Shaping an antibody against putative paraquat-inducible protein A

The starting design is an antibody Fv that sits on loops and helices of putative paraquat-inducible protein A from Sphingomonadaceae, mostly through its heavy chain.

Target: MSFPNETLDAAHRHSANHKAELERSEVCGCFFCEKAFAVKDIAEWVDDESGTALCPRCGVDAVIGSASGFPVADAKFIGAMRERWFN

Starting design: VH: QVQLQQSGPELEKPGASVKISCKASGYTFNGANMNWVKQSHGKSLEWIGLILPKIGETSYNQKFRGKATLTVDKSSSTAYMDLLSLTSEDSAVYFCARWFFFSPKYEYWGSGTPVTVSS VL: DIELTQSPAIMSASPGEKVTMTCSASSSVNYLHWYQQKSGTSPKRWIYDTSKLISGVPGRFSGSGSGNSYSLTISSVEAEDDATYYCQQQRLVRLTFGSGTKVEIK

Modelled complex:
């Protein structure tokens, strides 16, 4: 485990109001269920200012897109995110 | 318009069980989380637990393990809480509430279901 | 679990007075929110993420804090502020409410 809390907190800021960023993302990751998926698989959104995705597998608002610059498909990174925010 | 409609007041005897419902409308039920909160008369709020409607996963306050069971029926957009082995300490108003983990600006509450346990 | 201790439990104030209440957490939290609850109603989120006001909340309300120590301030109380105020933390999939501060306006 080698991700500093600062990095995990920075990544978390990309988990809401992010529809435009997700639409530019090649892959999205959920840091609750740890699954990766394409933006086209996202069916449900919080009706907020800019759109917040709900994970298509688990329904949790814990989605980050690759356009954020974080390694959202990397199991170690997504696992560290889960541990920081859900454990 | 998001609405959480709770079932009506319950009067029960000690040792009985009760099932409280919370029907959601105005949004897609499968998203976010559904929470349950207890408020005894004149006392603070106690979080009971949550359920993730899409996958049925639950998280409980340890105080309520064995007392409360949370379930959902996705086809009717309804969340349920069963309270088991009722005692007078279970007499309270029980709220359902929907909120998101990381979009804290948005939340919705039911109006509450009073439960009275009398001898 | 994280415990949230609110102080004072009850306070009285006259219209126009400044009031401050505190919420101390036993360990750090991800989000700290404040709720207003009037008798016979559901709680309402009032301040979210430490200091951000929910739409429609009067500007006389403010929140501050970090780490383990948070406060809610009403700069000049009004009669409609008579309510109980709860802090609430959200960490992981577990949540905790504070014991509440009842504000009585005289």
């Amino acid at each position: 485990m080698s991700f500093p809390n600062e990095t995990l907190d920075a990544a978390h800021r990309h988990s809401a109001n992010h529809k435009a960023e997700l639409e530019r993302s090649e892959v999205c990751g959920c840091f609750f269920c740890e699954k990766a998926f394409a933006v086209k698989d996202i069916a449900e959104w919080v009706d907020d200012e800019s759109g917040t995705a709900l994970c298509p597998r688990c329904g949790v608002d814990a989605v980050i897109g690759s356009a954020s610059g974080f390694p959202v498909a990397d199991a170690k990174f997504i696992g560290a995110m889960r541990e920081r925010w859900f454990n | 318009q998001v609405q959480l409609q709770q079932s009506g007041p319950e009067l029960e005897k000690p040792g009985a069980s009760v099932k409280i419902s919370c029907k959601a409308s105005g949004y897609t039920f499968n998203g976010a989380n559904m929470n349950w909160v207890k408020q005894s008369h004149g006392k603070s709020l106690e979080w009971i637990g949550l359920i993730l409607p899409k996958i049925g996963e639950t998280s409980y306050n340890q105080k309520f393990r064995g007392k409360a069971t949370l379930t959902v029926d996705k086809s009717s957009s309804t969340a349920y809480m069963d309270l088991l082995s009722l005692t007078s300490e279970d007499s309270a108003v029980y709220f359902c509430a929907r909120w998101f983990f990381f979009s804290p600006k948005y939340e919705y509450w039911g109006s509450g279901t009073p439960v009275t346990v009398s001898s | 679990d994280i415990e949230l201790t609110q102080s004072p439990a009850i306070m009285s104030a006259s219209p126009g007075e400044k009031v401050t209440m505190t919420c101390s957490a036993s360990s750090s939290v991800n989000y700290l929110h404040w709720y207003q609850q009037k008798s016979g109603t559901s709680p309402k989120r009032w301040i979210y993420d430490t200091s951000k006001l929910i739409s429609g909340v009067p500007g006389r309300f403010s929140g501050s804090g970090s780490g383990n120590s948070y406060s809610l301030t009403i700069s000049s109380v009004e009669a409609e502020d008579d309510a109980t105020y709860y802090c609430q933390q959200q960490r992981l999939v577990r949540l905790t409410f504070g014991s509440g501060t009842k504000v009585e306006i005289k």

Numbering runs sequentially along each chain. In CDR-H3, heavy-chain Phe100, Phe101 and Phe102 cover a largely hydrophobic surface that includes target Val46, Val60, Trp85 and Phe86, while the loop's backbone hydrogen-bonds to target Asp61. CDR-H1 and CDR-H2 meet target Glu44 and the loop around Cys58, and CDR-L3 rests on the target's C-terminal end. All structures and outcomes here come from computation, not measurement.

1. In which direction do heavy-chain I55F and F102Y shift affinity? Result: downward; predicted affinity drops. Phe102 lies against target Trp85 and Phe86, whereas Tyr102 loses both, and Phe55 only grazes target Cys58, where isoleucine packed. A hydroxyl may suit position 102 poorly, but either substitution could be responsible. The starting design remains the baseline.

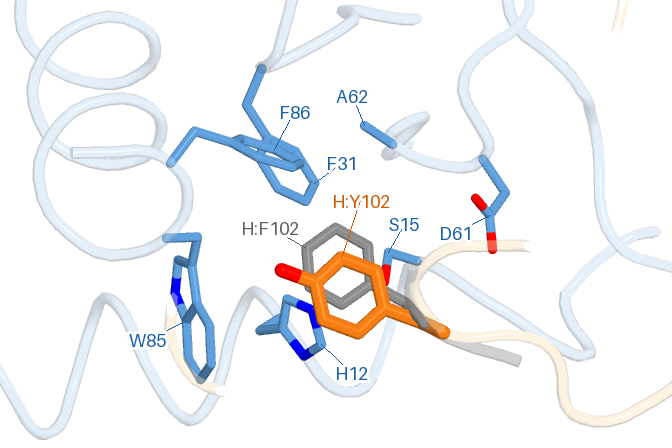
Heavy-chain F102Y, old side chain gray and new orange, with target residues including His12, Phe31, Trp85 and Phe86 in blue. Throughout, dashed lines are the polar contacts of just the one model drawn; the text counts only contacts that most of the models share.

2. What do heavy-chain L52R and F101A do to the strength of the complex? Result: they are predicted to weaken it, so the baseline stays. Arg52 trades leucine's packing against target Phe32 and Val60 for contact with Cys58, including a hydrogen bond to its backbone. Ala101 also lets go of target Val60. Uncovering this hydrophobic patch is the likely cost.

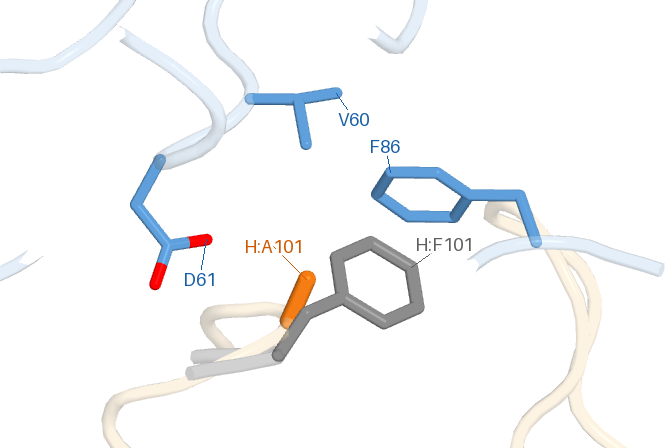
Heavy-chain F101A beside target Val60, Asp61 and Phe86.

3. Do heavy-chain T28I and K54Y with light-chain Y31S reduce binding? Result: no, predicted binding holds. Tyr54 covers target Pro56 through Cys58, as lysine does, and adds Gly59. Ile28 loosens the contact with target Glu44, and Ser31 gives up a faint touch on target His12. These small changes may cancel, and none is kept.

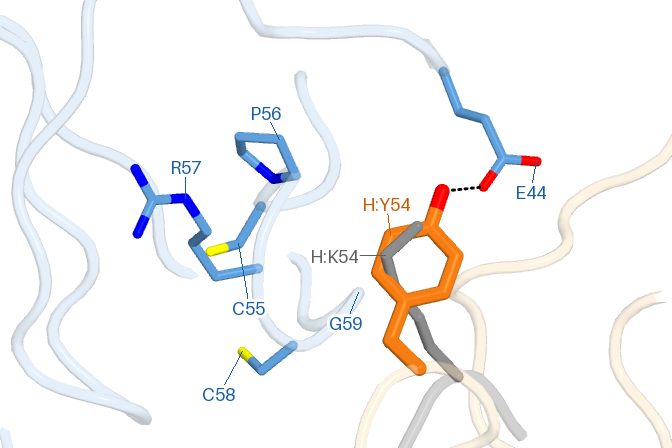
Heavy-chain K54Y with target Glu44 and Cys55 through Gly59.

4. Which way does binding move with heavy-chain K54F and F102L? Result: downward in the prediction, and the baseline stands. Leu102 keeps most of phenylalanine's neighbours but misses target Trp85, while position 54 loses target Pro56. Leucine may be too small to span the aromatic site, though the two effects cannot be separated.

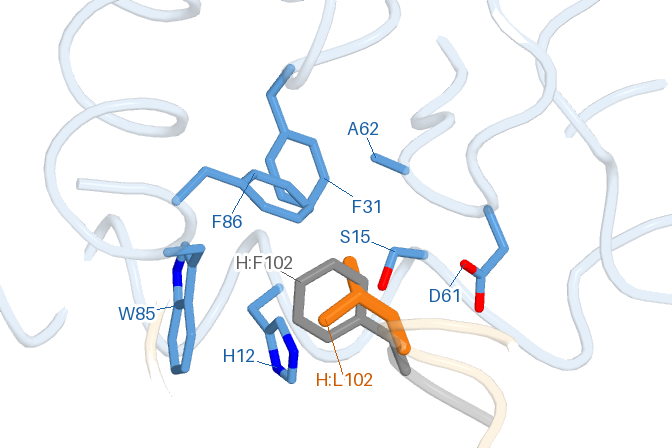
Heavy-chain F102L among target His12, Phe31, Trp85 and Phe86.

5. Do heavy-chain T28R and F101L make this antibody stickier? Result: no, it is predicted to be less sticky, and both are dropped. Arg28 adds a salt bridge to target Glu44, and Leu101 retains target Val60 and Phe86, but the backbone hydrogen bond between heavy-chain Ala32 and target Gly59 disappears. That loss, or the missing aromatic ring, may outweigh the new charge pair.

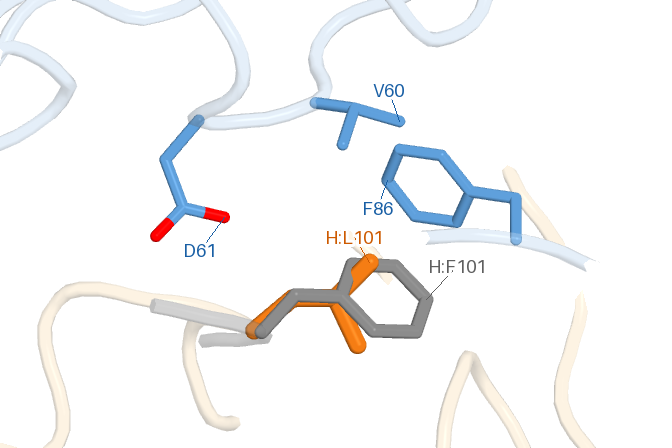
Heavy-chain F101L beside target Val60, Asp61 and Phe86.

6. In which direction do heavy-chain K54R and light-chain L92S shift affinity? Result: sharply upward, by prediction. Arg54 preserves lysine's packing and adds a salt bridge to target Glu44, which also gains a hydrogen bond from heavy-chain Thr28. Ser92 gives up leucine's contact with target Trp85 but hydrogen-bonds to the backbone of Phe86 and Asn87. Both sets of polar contacts may contribute, and this mutant becomes the baseline.

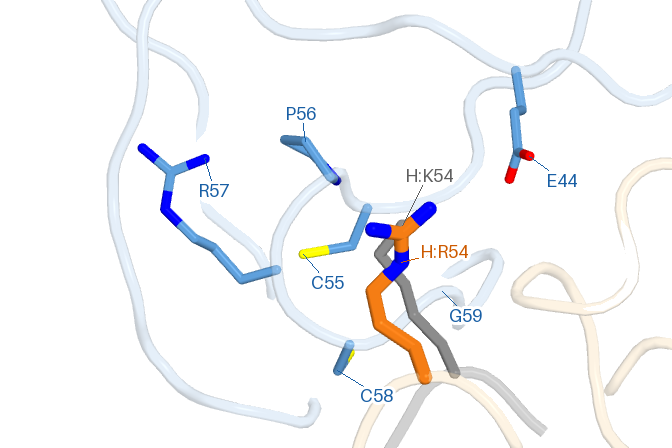
Heavy-chain K54R with target Glu44 and Cys55 through Gly59.

7. What do heavy-chain G31T and light-chain Y31F do to the strength of the complex? Result: they are expected to strengthen it. Threonine packs against target Glu44 and Leu54, which glycine hardly reaches. The light-chain ring goes from brushing target His12 to resting on Trp85, and light-chain Asn30 hydrogen-bonds to target Arg84. These gains apparently outweigh losses that include the backbone bond to target Gly59. Both substitutions carry forward.

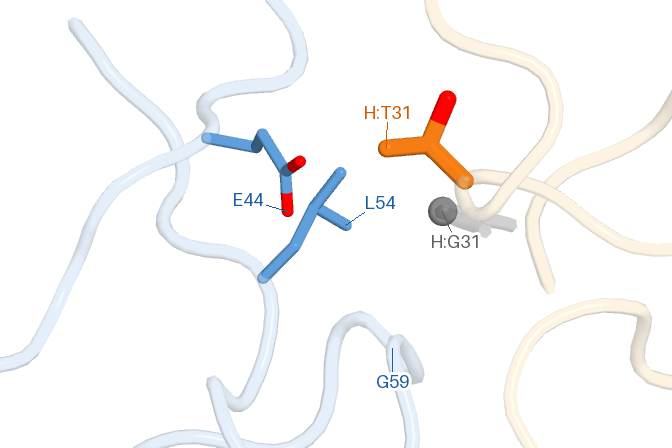
Heavy-chain G31T near target Glu44, Leu54 and Gly59.

8. Do heavy-chain N30T and A32G with light-chain S92G reduce binding? Result: no, they increase predicted binding, and all three join the baseline. Gly32 restores the backbone bond to target Gly59, perhaps because removing a methyl group eases the approach. Heavy-chain Arg54 gains hydrogen bonds to the backbone of target Cys55 and Pro56. Position 30 stays peripheral, and Gly92 only skims target Phe86 and Asn87, where serine packed. No single substitution can be credited.

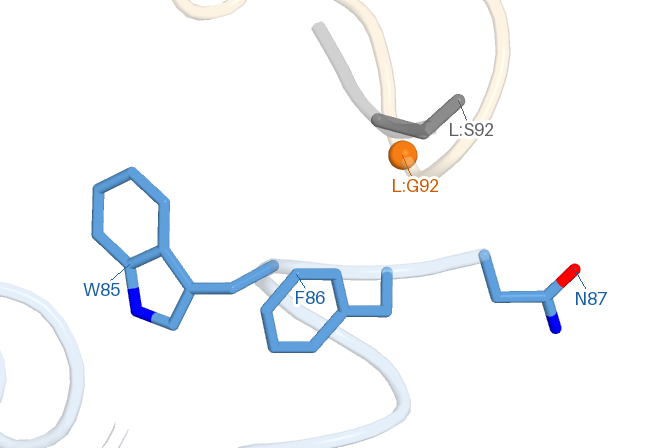
Light-chain S92G beside target Trp85, Phe86 and Asn87.

9. Which way does binding move with heavy-chain T30N, L52R and F101P? Result: steeply downward in the prediction, so the baseline stays. Proline has no amide hydrogen, and position 101 loses its backbone bond to target Asp61. Arg52 again abandons target Phe32 and Val60, while Asn30 makes little contact. The antibody shifts on the target and sheds CDR-H1 contacts, plausibly because two anchors are disturbed together.

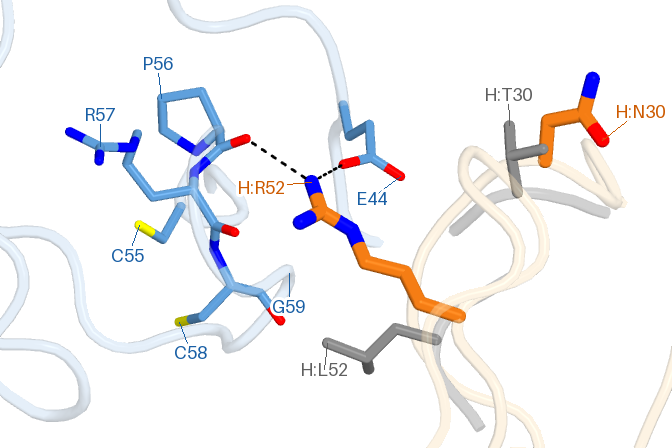
Heavy-chain L52R and T30N, with the old binder laid onto the new pose, near target Glu44 and Cys55 through Gly59.

10. Do heavy-chain T31N and light-chain V93L make the antibody stickier? Result: no, less sticky as modelled, and neither is kept. Asn31 meets target Glu44 and Leu54 as threonine does, and Leu93 adds target Phe32. However, heavy-chain Arg54 loses its salt bridge to target Glu44. That may contribute, but with gains elsewhere the contacts do not clearly explain the decline.

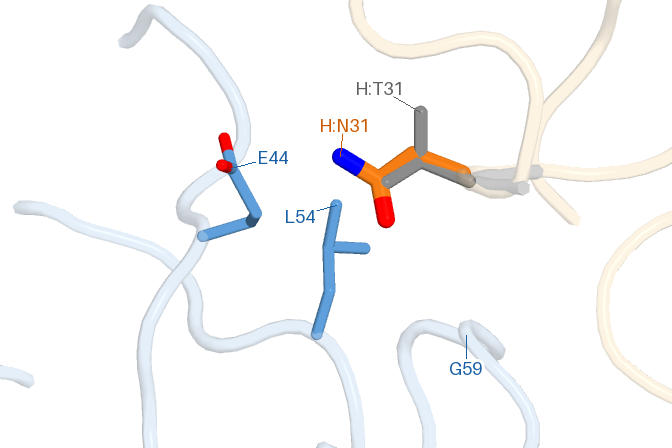
Heavy-chain T31N near target Glu44, Leu54 and Gly59.

11. In which direction do heavy-chain Y106R and light-chain T50A and V93L shift affinity? Result: neither; predicted affinity is about unchanged. Arg106 exchanges tyrosine's packing against target Val46 for contact with Asp48 and a salt bridge to Asp47. Leu93 again reaches target Phe32, and position 50 stays off the interface. The trade looks even, and the baseline stands.

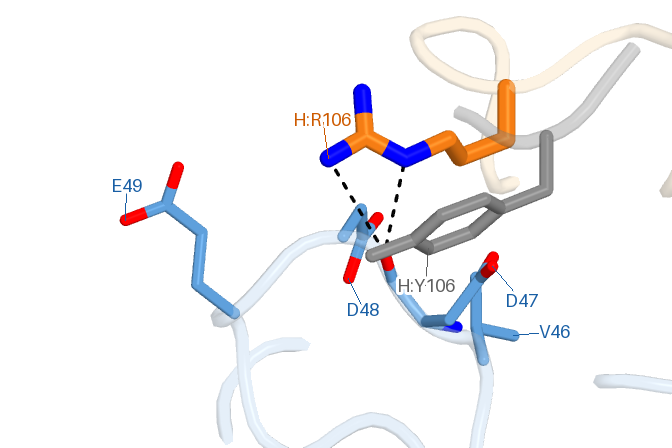
Heavy-chain Y106R along target Val46, Asp47, Asp48 and Glu49.

12. What do heavy-chain T31S and F102Y do to the strength of the complex? Result: they are predicted to weaken it greatly and are discarded. Without threonine's methyl group, Ser31 scarcely reaches target Glu44 and Leu54. Tyr102 keeps its aromatic neighbours and hydrogen-bonds to the backbone of target Trp85, but light-chain Val93 loses target Phe86. Thinner packing and the cost of accommodating a hydroxyl may both matter.

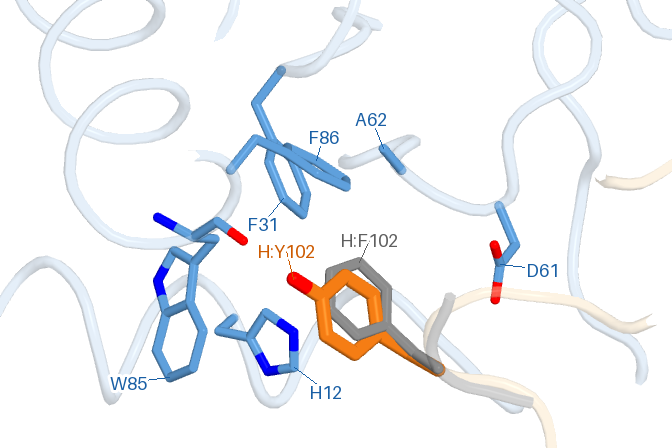
Heavy-chain F102Y among target His12, Phe31, Asp61, Trp85 and Phe86.

13. Do heavy-chain T31N and Y106R with light-chain V93L reduce binding? Result: no, computed binding holds, and the baseline is unchanged. Asn31 gains a hydrogen bond to target Glu44 as heavy-chain Arg54 loses its salt bridge there. Arg106 reaches target Asp48, and heavy-chain Arg98 pairs with target Asp47. Only Y106R separates this mutant from mutant 10, so it appears to compensate in this setting.

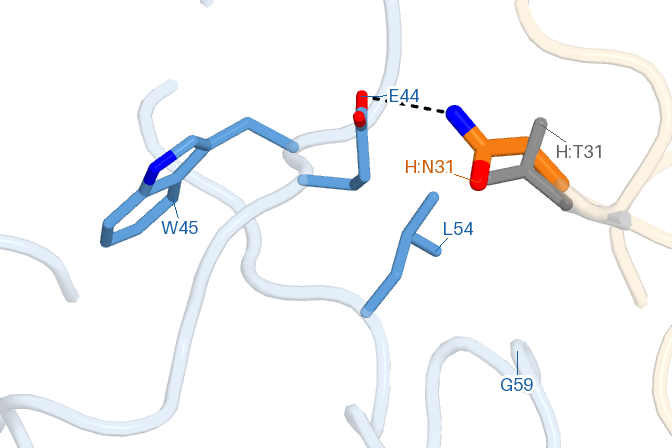
Heavy-chain T31N with target Glu44, Trp45, Leu54 and Gly59.

14. Which way does binding move with heavy-chain R54F and F102Y? Result: downward, by prediction, so neither carries forward. Phe54 lies along target Pro56 through Cys58 but cannot supply arginine's salt bridge or side-chain hydrogen bonds. Tyr102 again bonds to the backbone of target Trp85. The lost polar contacts are a plausible cause, and tyrosine may add to the cost.

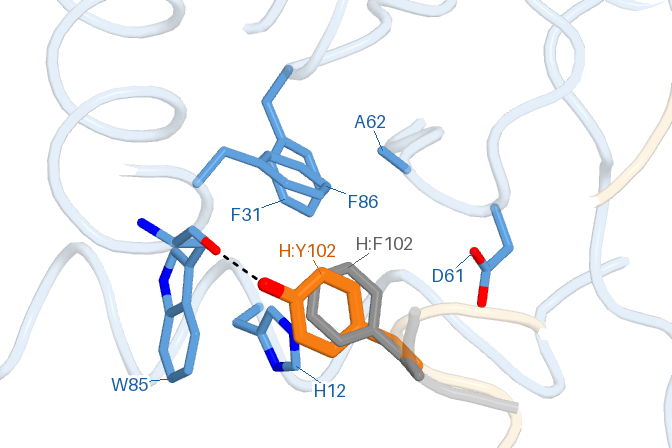
Heavy-chain F102Y beside target His12, Phe31, Trp85 and Phe86.

15. Do heavy-chain L52I and Y106R make the antibody stickier? Result: no, about equally sticky as modelled, and the baseline stays. Ile52 covers target Phe32 and Val60 just as leucine does, suggesting that either branched hydrophobic side chain serves. Arg106 swaps target Val46 for Asp48 and keeps the hydrogen bond to the Asp47 backbone.

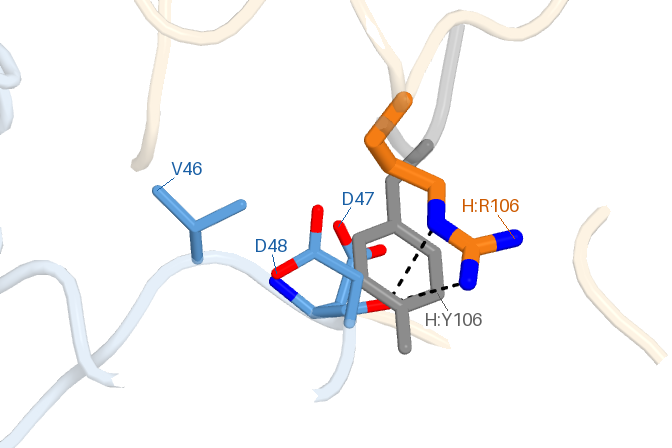
Heavy-chain Y106R along target Val46, Asp47 and Asp48.

The best design is mutant 8, predicted to bind far better than the start, with a confidently modelled interface. It carries heavy-chain N30T, G31T, A32G and K54R, and light-chain Y31F and L92G.

Final design: VH: QVQLQQSGPELEKPGASVKISCKASGYTFTTGNMNWVKQSHGKSLEWIGLILPRIGETSYNQKFRGKATLTVDKSSSTAYMDLLSLTSEDSAVYFCARWFFFSPKYEYWGSGTPVTVSS VL: DIELTQSPAIMSASPGEKVTMTCSASSSVNFLHWYQQKSGTSPKRWIYDTSKLISGVPGRFSGSGSGNSYSLTISSVEAEDDATYYCQQQRGVRLTFGSGTKVEIK

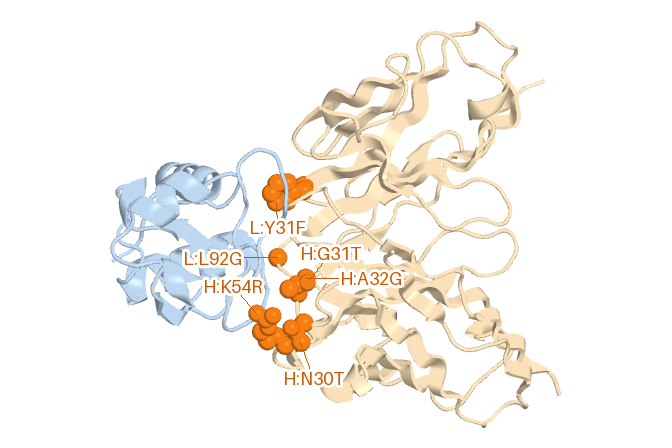
The final complex, target pale blue and antibody pale orange, with side chains that differ from the start as orange spheres.

What, then, does this target want? Because the substitutions come in groups, each preference is an inference. At the centre, the predictions favor phenylalanine at heavy-chain 101 and 102, covering target Val60, Trp85 and Phe86, with a backbone free to hydrogen-bond to Asp61. They also favor leucine or isoleucine at heavy-chain 52, against target Phe32 and Val60.

Around that core, they favor heavy-chain Arg54 pairing with target Glu44, heavy-chain Thr31 against target Leu54, and heavy-chain Gly32 beside target Gly59, along with light-chain Phe31 and a small residue at light-chain 92. Heavy-chain 106 accepts tyrosine or arginine. The heavy-chain choices to avoid appear only in mutants predicted to bind less well: arginine at 52, phenylalanine at 54 or 55, serine at 31, alanine, leucine or proline at 101, and leucine or tyrosine at 102.